A phenylalanine on a helix of the target sat in the middle of this binding site, with side chains from two binder helices gathered around it. The target was a metal-binding protein from Methanomicrobia, possibly a single domain of it, and the binder was an 89-residue minibinder. Every structure and binding outcome here was computed, and none was checked by experiment.

The target sequence was: MALHHVEKDYGKLEKELKELAKKNKVEIYPVSPDDIVVSEWVRWKCMFGCKGYGKHLSCPPYVPGPEDTRKLLKEYQKAYLVHFKGIPGMTELDPDRVPANWHAFLSGLILWIHNTVYELEQHAFYSGYYKALAFGAYPCYFCEECVAEQAKGVVDVSMKRECRHAEKVRTSMEAVGIDVFTTVRGQGLPIEVIPCRKNEYGKFMHSRFDSYGLLLIR

The starting binder was: QGYFAGFTDRQLGRRAVGLFRLYNALDPERNPELSREVKELGRIIDREAMKRKPAEMGAALAEAAADPEVSMTPAEAREDLYRAREAEQ

Folding the sequences together gives this model.
């Protein structure tokens, strides 16, 4: 067999994941799946406040919702928050002037997040944890234009087959209804909502904040 | 090879963040030509950043973002754009 059952040694896995996290310049923190907060209003906030809604396969409506996420979390014994420090925050500008992909000049940060959580999941998978599942932050920006823009909000499994990066695509915690702020605050970890300040042109500026991914282990 | 290929991750990260801050300070209706030039330069820098090792480039961008003095003037952006265009010939 190419992959076989390995007797579960969570201590060994955790040590290896911490080493890999250091290589990726991030820190990971154990969290109980029971302490991960799921809320319906997170999905409502994304639907009405996020310009990425319906534009990425990694975003609503193409990803599971809060009820499914609660069921999923009950199947897992271990979880890790993945901490990305110092990520520049989005500036709240006039919505008509802010491009949909406001991270266009900072794609390296999004790739850092997505590649890191993917690598952690892959390591767990090949260590015998075949149900390892990772979550990133922000929409997927691997393509200049996502195939999801053709789906017009229709959830269809065939559309996911056309994804050019299906192996690497990971959704954010917020996209699936996880309340990241409450979850992270509940662990005593740093996360802030920093008030934006208007610049000399009347536009809001938000300099930086901490961002989090998640790795589930079973 | 492009103009930015010889930049270290730190240098590239500071240019990317400085340009991002300039872009956010612009009013595209009052500065349409500069806005187009800043967007073009941003794409050039971003293409190079995406060739780098993700963790190292991401950390360099985060380090630059932590420094409030990281900035780019319109003149500096135009200089970089001019040199980047020349290198692509």

That phenylalanine was target F105, and the binder surrounded it with F20 and Y23 from helix 1 and V38 and D46 from helix 2. Binder helix 3 lay along a neighboring surface that included target K25, G86, P88 and L109. Each variant was made from the best design so far.

Relative to the starting design, L26Y/R43I was predicted to strongly disfavor complex formation. Binder L26, in a loop, had made a backbone hydrogen bond with target K203, while R43 in helix 2 had no lasting partner. The variant could not be placed reliably on the target, so the cause remained unclear, and both mutations were dropped.

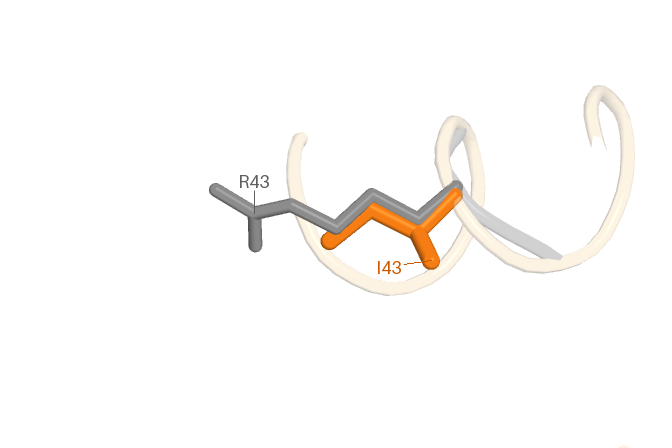
R43I is laid onto the earlier pose, with the old side chain gray and the new one orange; target residues, blue in the close-ups, are too distant to appear here. The close-ups each come from a single predicted structure, whose polar contacts are dashed; the text counts only contacts that most of the models share.

The prediction for F20Y/A25G was a large setback. In binder helix 1, F20 had nestled against target W102, F105 and L106, and A25 had rested on target Y201. No dependable pose emerged afterward. A hydroxyl may have been costly to bury among those nonpolar residues, or glycine may have loosened the helix.

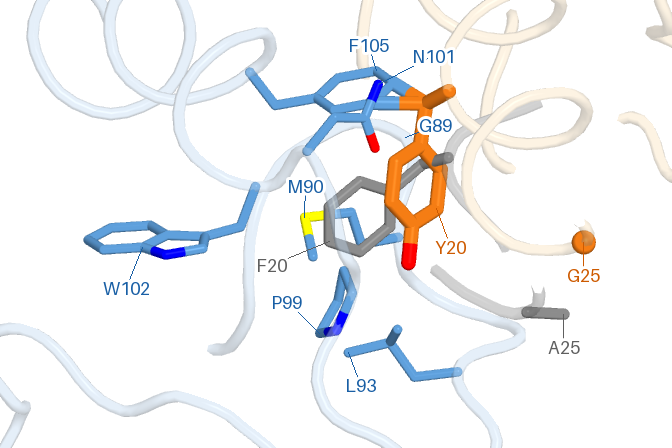
F20Y/A25G is shown with target residues including P99, N101, W102 and F105.

Benchmarked against the starting design, A25E ranked far lower for predicted binding. The small methyl group beside target Y201 became a longer, charged side chain, and the binder's placement turned uncertain. This mutation came alone, so glutamate's size or charge was the likely problem. The starting design stayed in place.

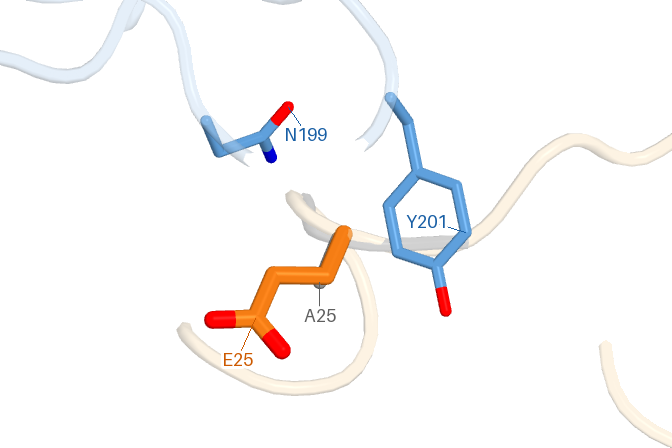
A25E is laid onto the earlier pose beside target N199 and Y201.

L19A/A59V gave a much better binder, as modelled. In helix 1, L19 had made no consistent contact, whereas the smaller alanine settled against target F105. In helix 3, valine kept the contact of A59 with target K25 and also reached W112, plausibly filling spare nonpolar space. Binder M50 additionally met target F142. Either mutation could have driven the gain, and both were carried forward.

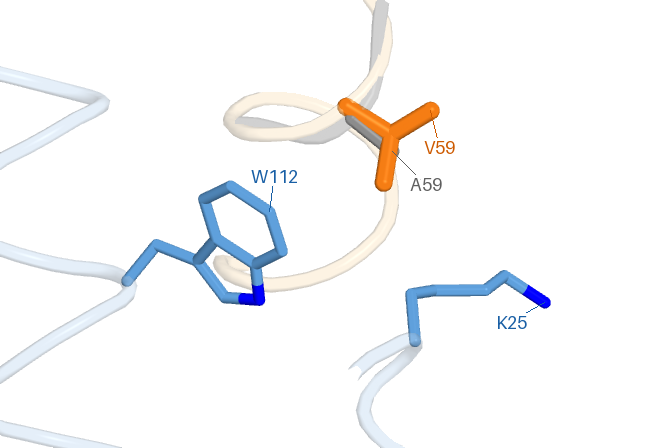
A59V is shown with target K25 and W112.

The predicted affinity conferred by M50R exceeded that of the best design so far. Methionine at this helix 2 position had lain against target S107, L111 and F142. Arginine still leaned on L111, but it also hydrogen bonded to S107 and the backbone of Y141 and F142. Nearby, binder R47 gained a salt bridge with target E144. The site appeared to suit a long aliphatic stem ending in several hydrogen bond donors, and R50 was kept.

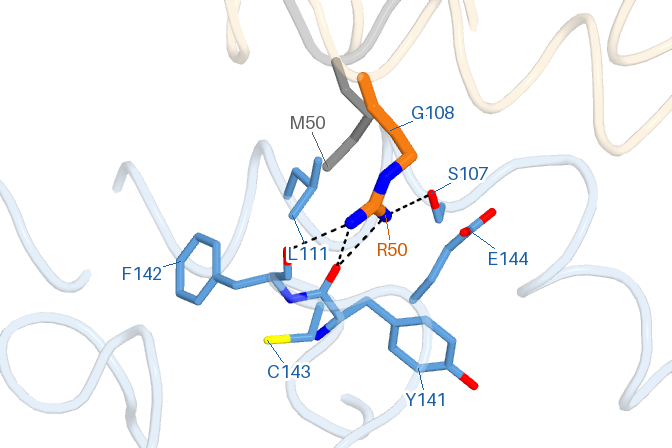
M50R is shown with target residues including S107, L111, Y141, F142 and E144.

With R50M/G58H, the binder was expected to hold the target far less firmly. The first mutation removed arginine's hydrogen bonding group. The second put a ring into helix 3 where glycine had only grazed target G108, L109 and W112. Crowding there could have compounded the loss, though there was no trustworthy pose to confirm it.

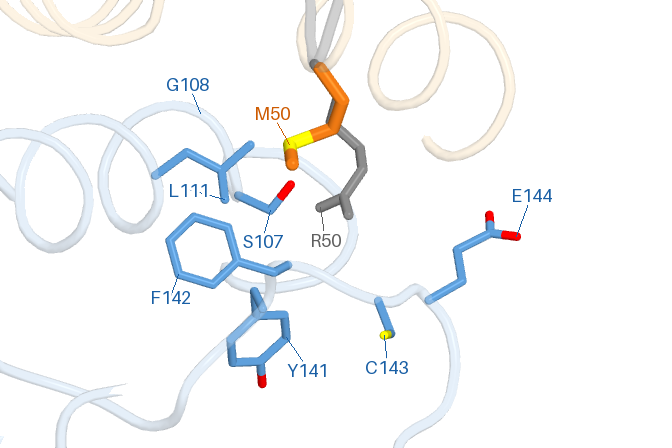
R50M is laid onto the earlier pose near target S107, L111, Y141 and F142.

Relative to the best design so far, R47H/L61F was computed to sharply disfavor complex formation. At binder position 47 in helix 2, the salt bridge to target E144 became a hydrogen bond. In helix 3, F61 retained leucine's contacts with target G108 and L109 and added L106. The weaker charge pairing may have hurt, or the ring may have been too bulky so close to the target helix.

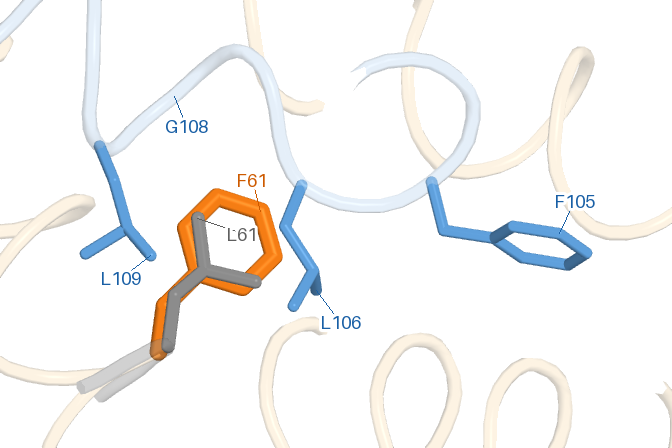
L61F is shown with target F105, L106, G108 and L109.

P54V/A66W amounted to a large predicted setback. In binder helix 3, valine kept proline's contact with target N115 and added L111, while position 66 traded target R208 for G86. The binder shifted, and its F20 lost a contact it had acquired with target P99. Proline may have helped to set the start of the helix, or tryptophan may have fitted poorly in this setting. Neither mutation was retained from this variant.

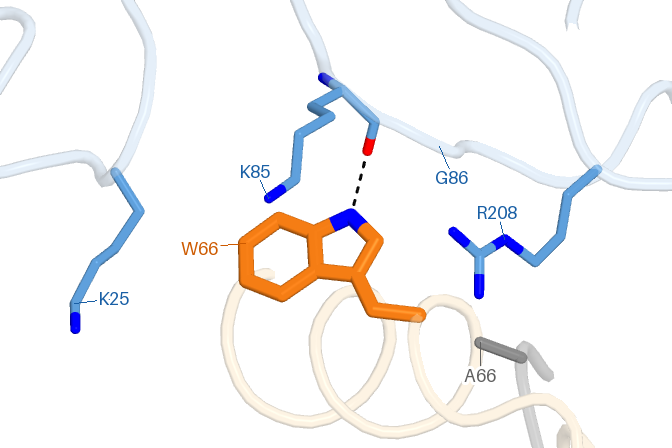
A66W is shown with target K25, K85, G86 and R208.

Benchmarked against the best design so far, A25P/N31L ranked far lower for computed binding. By this stage neither binder A25 in helix 1 nor N31 in the following loop touched the target consistently, and their replacements did not either. Direct contacts therefore did not explain the result. The binder adopted a different pose, perhaps because proline, which lacks a backbone amide hydrogen, distorted the end of the helix.

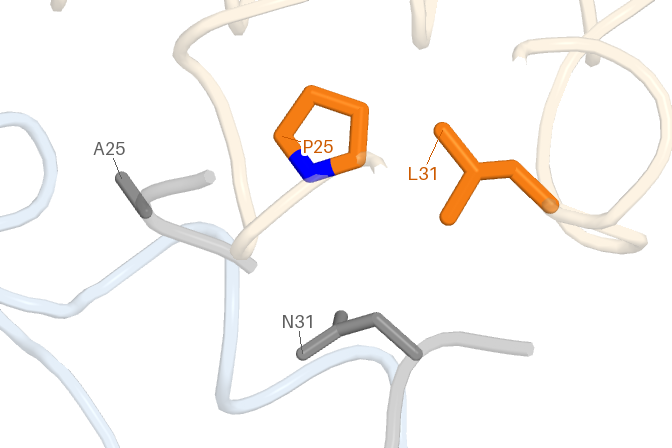
A25P/N31L is shown with the old binder laid onto the new pose and no target residue near enough to draw.

A16Q/R50M made a much worse binder in the prediction. In helix 1, A16 had only brushed target F105 and L106, and glutamine now lay against F105 and hydrogen bonded to its backbone. Methionine at position 50, however, touched only target S107. The pose moved, binder R47 lost its salt bridge, and binder F20 left target P99. Losing arginine probably contributed, given its earlier benefit alone, although glutamine could have shared the blame.

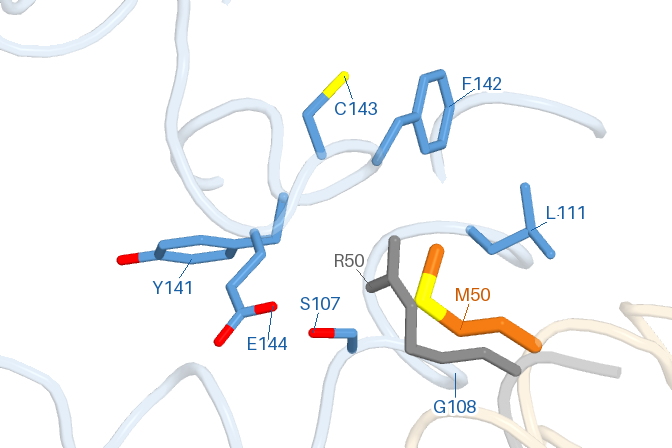
R50M is shown with target residues including S107, L111, F142 and E144.

The predicted affinity with A65K roughly equalled that of the best design so far. This helix 3 position exchanged its contact with target P88 for L106 and L109, presumably through lysine's aliphatic stem, and binder F20 picked up target N101. The exchange seemed to be an even one, and the lysine was not carried forward.

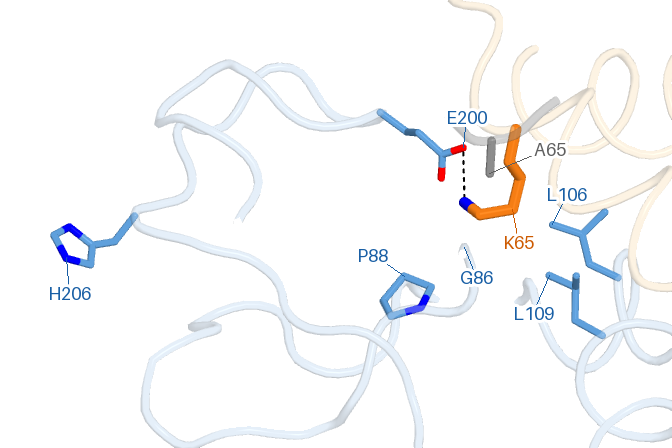
A65K is shown with target residues including P88, L106 and L109.

With A65L/A66W, the binder was predicted to hold the target more firmly. Leucine stayed on target P88, offering it more nonpolar surface. Next door in helix 3, where alanine had touched only target R208, tryptophan spread across G86, V98, I194, M205 and R208 and hydrogen bonded to the G86 backbone. The pose shifted, with binder F20 touching target N101, binder N24 hydrogen bonding to that same residue, and binder A55 reaching target K25.

The same tryptophan had fared badly alongside P54V, so its value apparently depended on its companions and on how the helix sat. Both mutations were carried forward.

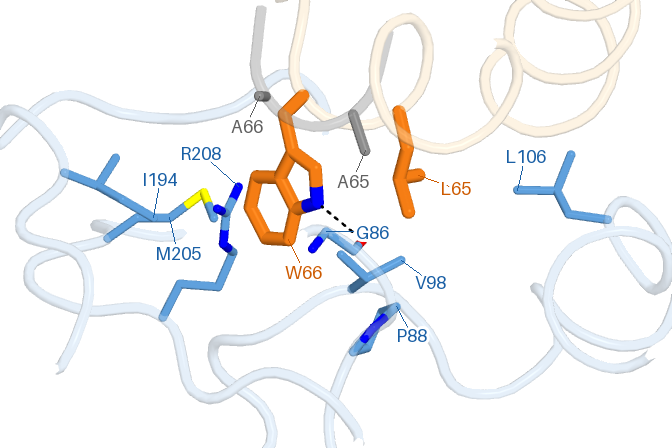
A65L/A66W is shown with target G86, P88, V98, L106, I194, M205 and R208.

Relative to that new best design, F20I/W66N seemed to leave modelled complex formation about unchanged. Isoleucine in helix 1 kept target W102 and F105 and gained L106, but gave up V98, P99 and N101. Asparagine in helix 3 lost tryptophan's broad packing, yet preserved the hydrogen bond to the target G86 backbone and added one to R97. Binder N24 switched its hydrogen bond from target N101 to the A100 backbone, and binder K39 met target F105. These gains may have offset the losses, so neither ring looked indispensable. The best design so far kept F20 and W66.

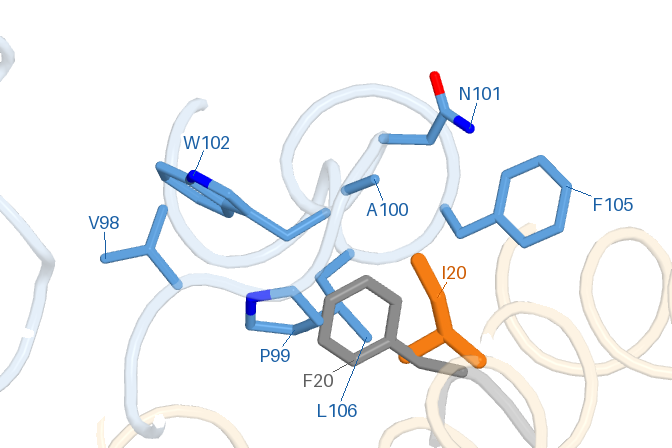
F20I is shown with target residues including P99, N101, W102, F105 and L106.

Y23K/V70A came out as a neutral change in predicted binding. Lysine in binder helix 1 rested on target F105 as tyrosine had, suggesting that an aliphatic stem could stand in for the ring. Binder position 70, in a loop, had no stable partner before or after. Neither mutation was kept.

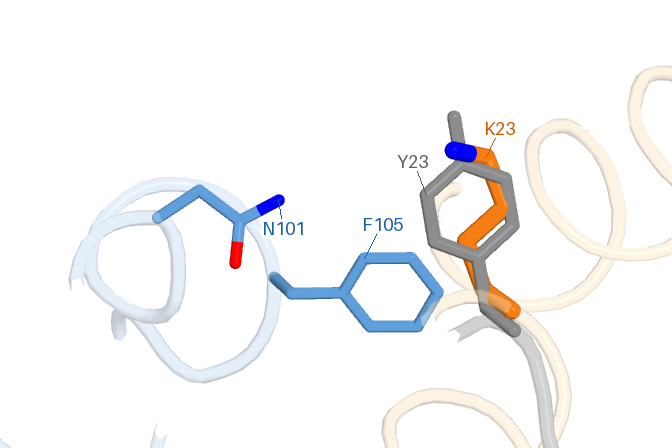
Y23K is shown with target N101 and F105.

Benchmarked against the best design so far, V17L/R50K ranked lower for predicted binding. Position 17 in binder helix 1 touched target L106 with either side chain. Lysine at position 50 kept the positive charge and the contact with target L111, but none of the hydrogen bonds to S107, Y141 and F142. Binder F20 and W66 both lost target V98, while binder A19 regained F105. Charge alone probably could not replace arginine's branched donor group, although the leucine may also have mattered.

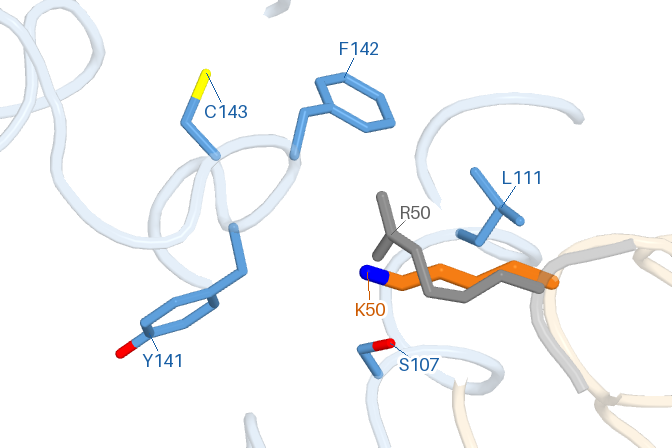
R50K is shown with target S107, L111, Y141, F142 and C143.

F20L/R50E yielded a far worse predicted binder, with no credible placement on the target. Leucine removed the helix 1 ring that had spanned target V98, P99, N101, W102 and F105. Glutamate put a negative charge where arginine had bonded to the target backbone, near target E144. Since isoleucine had been tolerated at position 20 in another pairing, glutamate was the likelier culprit, but it was not tested alone.

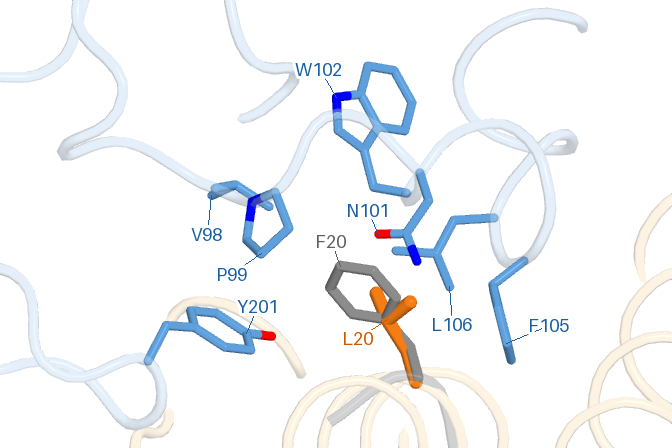
F20L is laid onto the earlier pose among target residues including V98, P99, N101, W102 and F105.

The best design overall carried L19A/M50R/A59V/A65L/A66W and ranked far above the start for predicted binding, with a confidently modelled interface.

Its sequence was: QGYFAGFTDRQLGRRAVGAFRLYNALDPERNPELSREVKELGRIIDREARKRKPAEMGVALAEALWDPEVSMTPAEAREDLYRAREAEQ

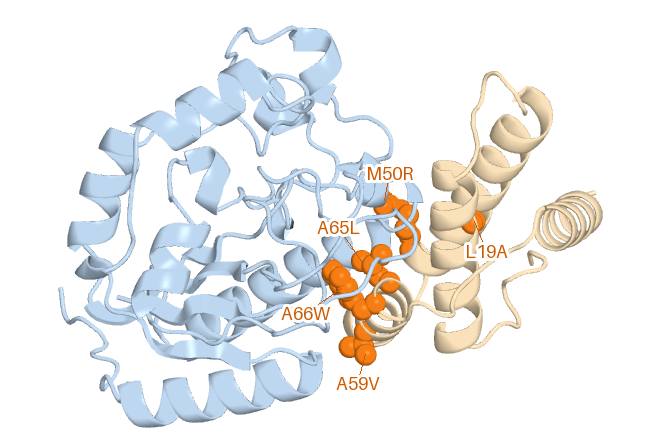
The final complex is shown with the target pale blue, the binder pale orange and the side chains that differ from the start as orange spheres.

Taken together, the predictions favored a binder that engaged this target with three helices. On helix 1, they favored nonpolar packing around target W102, F105 and L106, supplied by binder V17, F20 and Y23, with some latitude at positions 20 and 23. On helix 2, the clearest preference was arginine at position 50, bonding to target S107 and the backbone of Y141 and F142. Binder D46 also bonded to S107 but was never varied. On helix 3, they favored valine at 59 against target K25 and W112, which arrived together with alanine at 19. They also favored leucine at 65 on target P88, paired with a residue at 66 able to hydrogen bond to the target G86 backbone.

The predictions disfavored glutamate at binder position 25 and every variant that replaced R50. With less certainty, because these mutations came in pairs, they also argued against tyrosine at 20, glycine or proline at 25, rings at 58 and 61, and the loss of R47 or P54. Extra contacts alone did not guarantee a better predicted binder.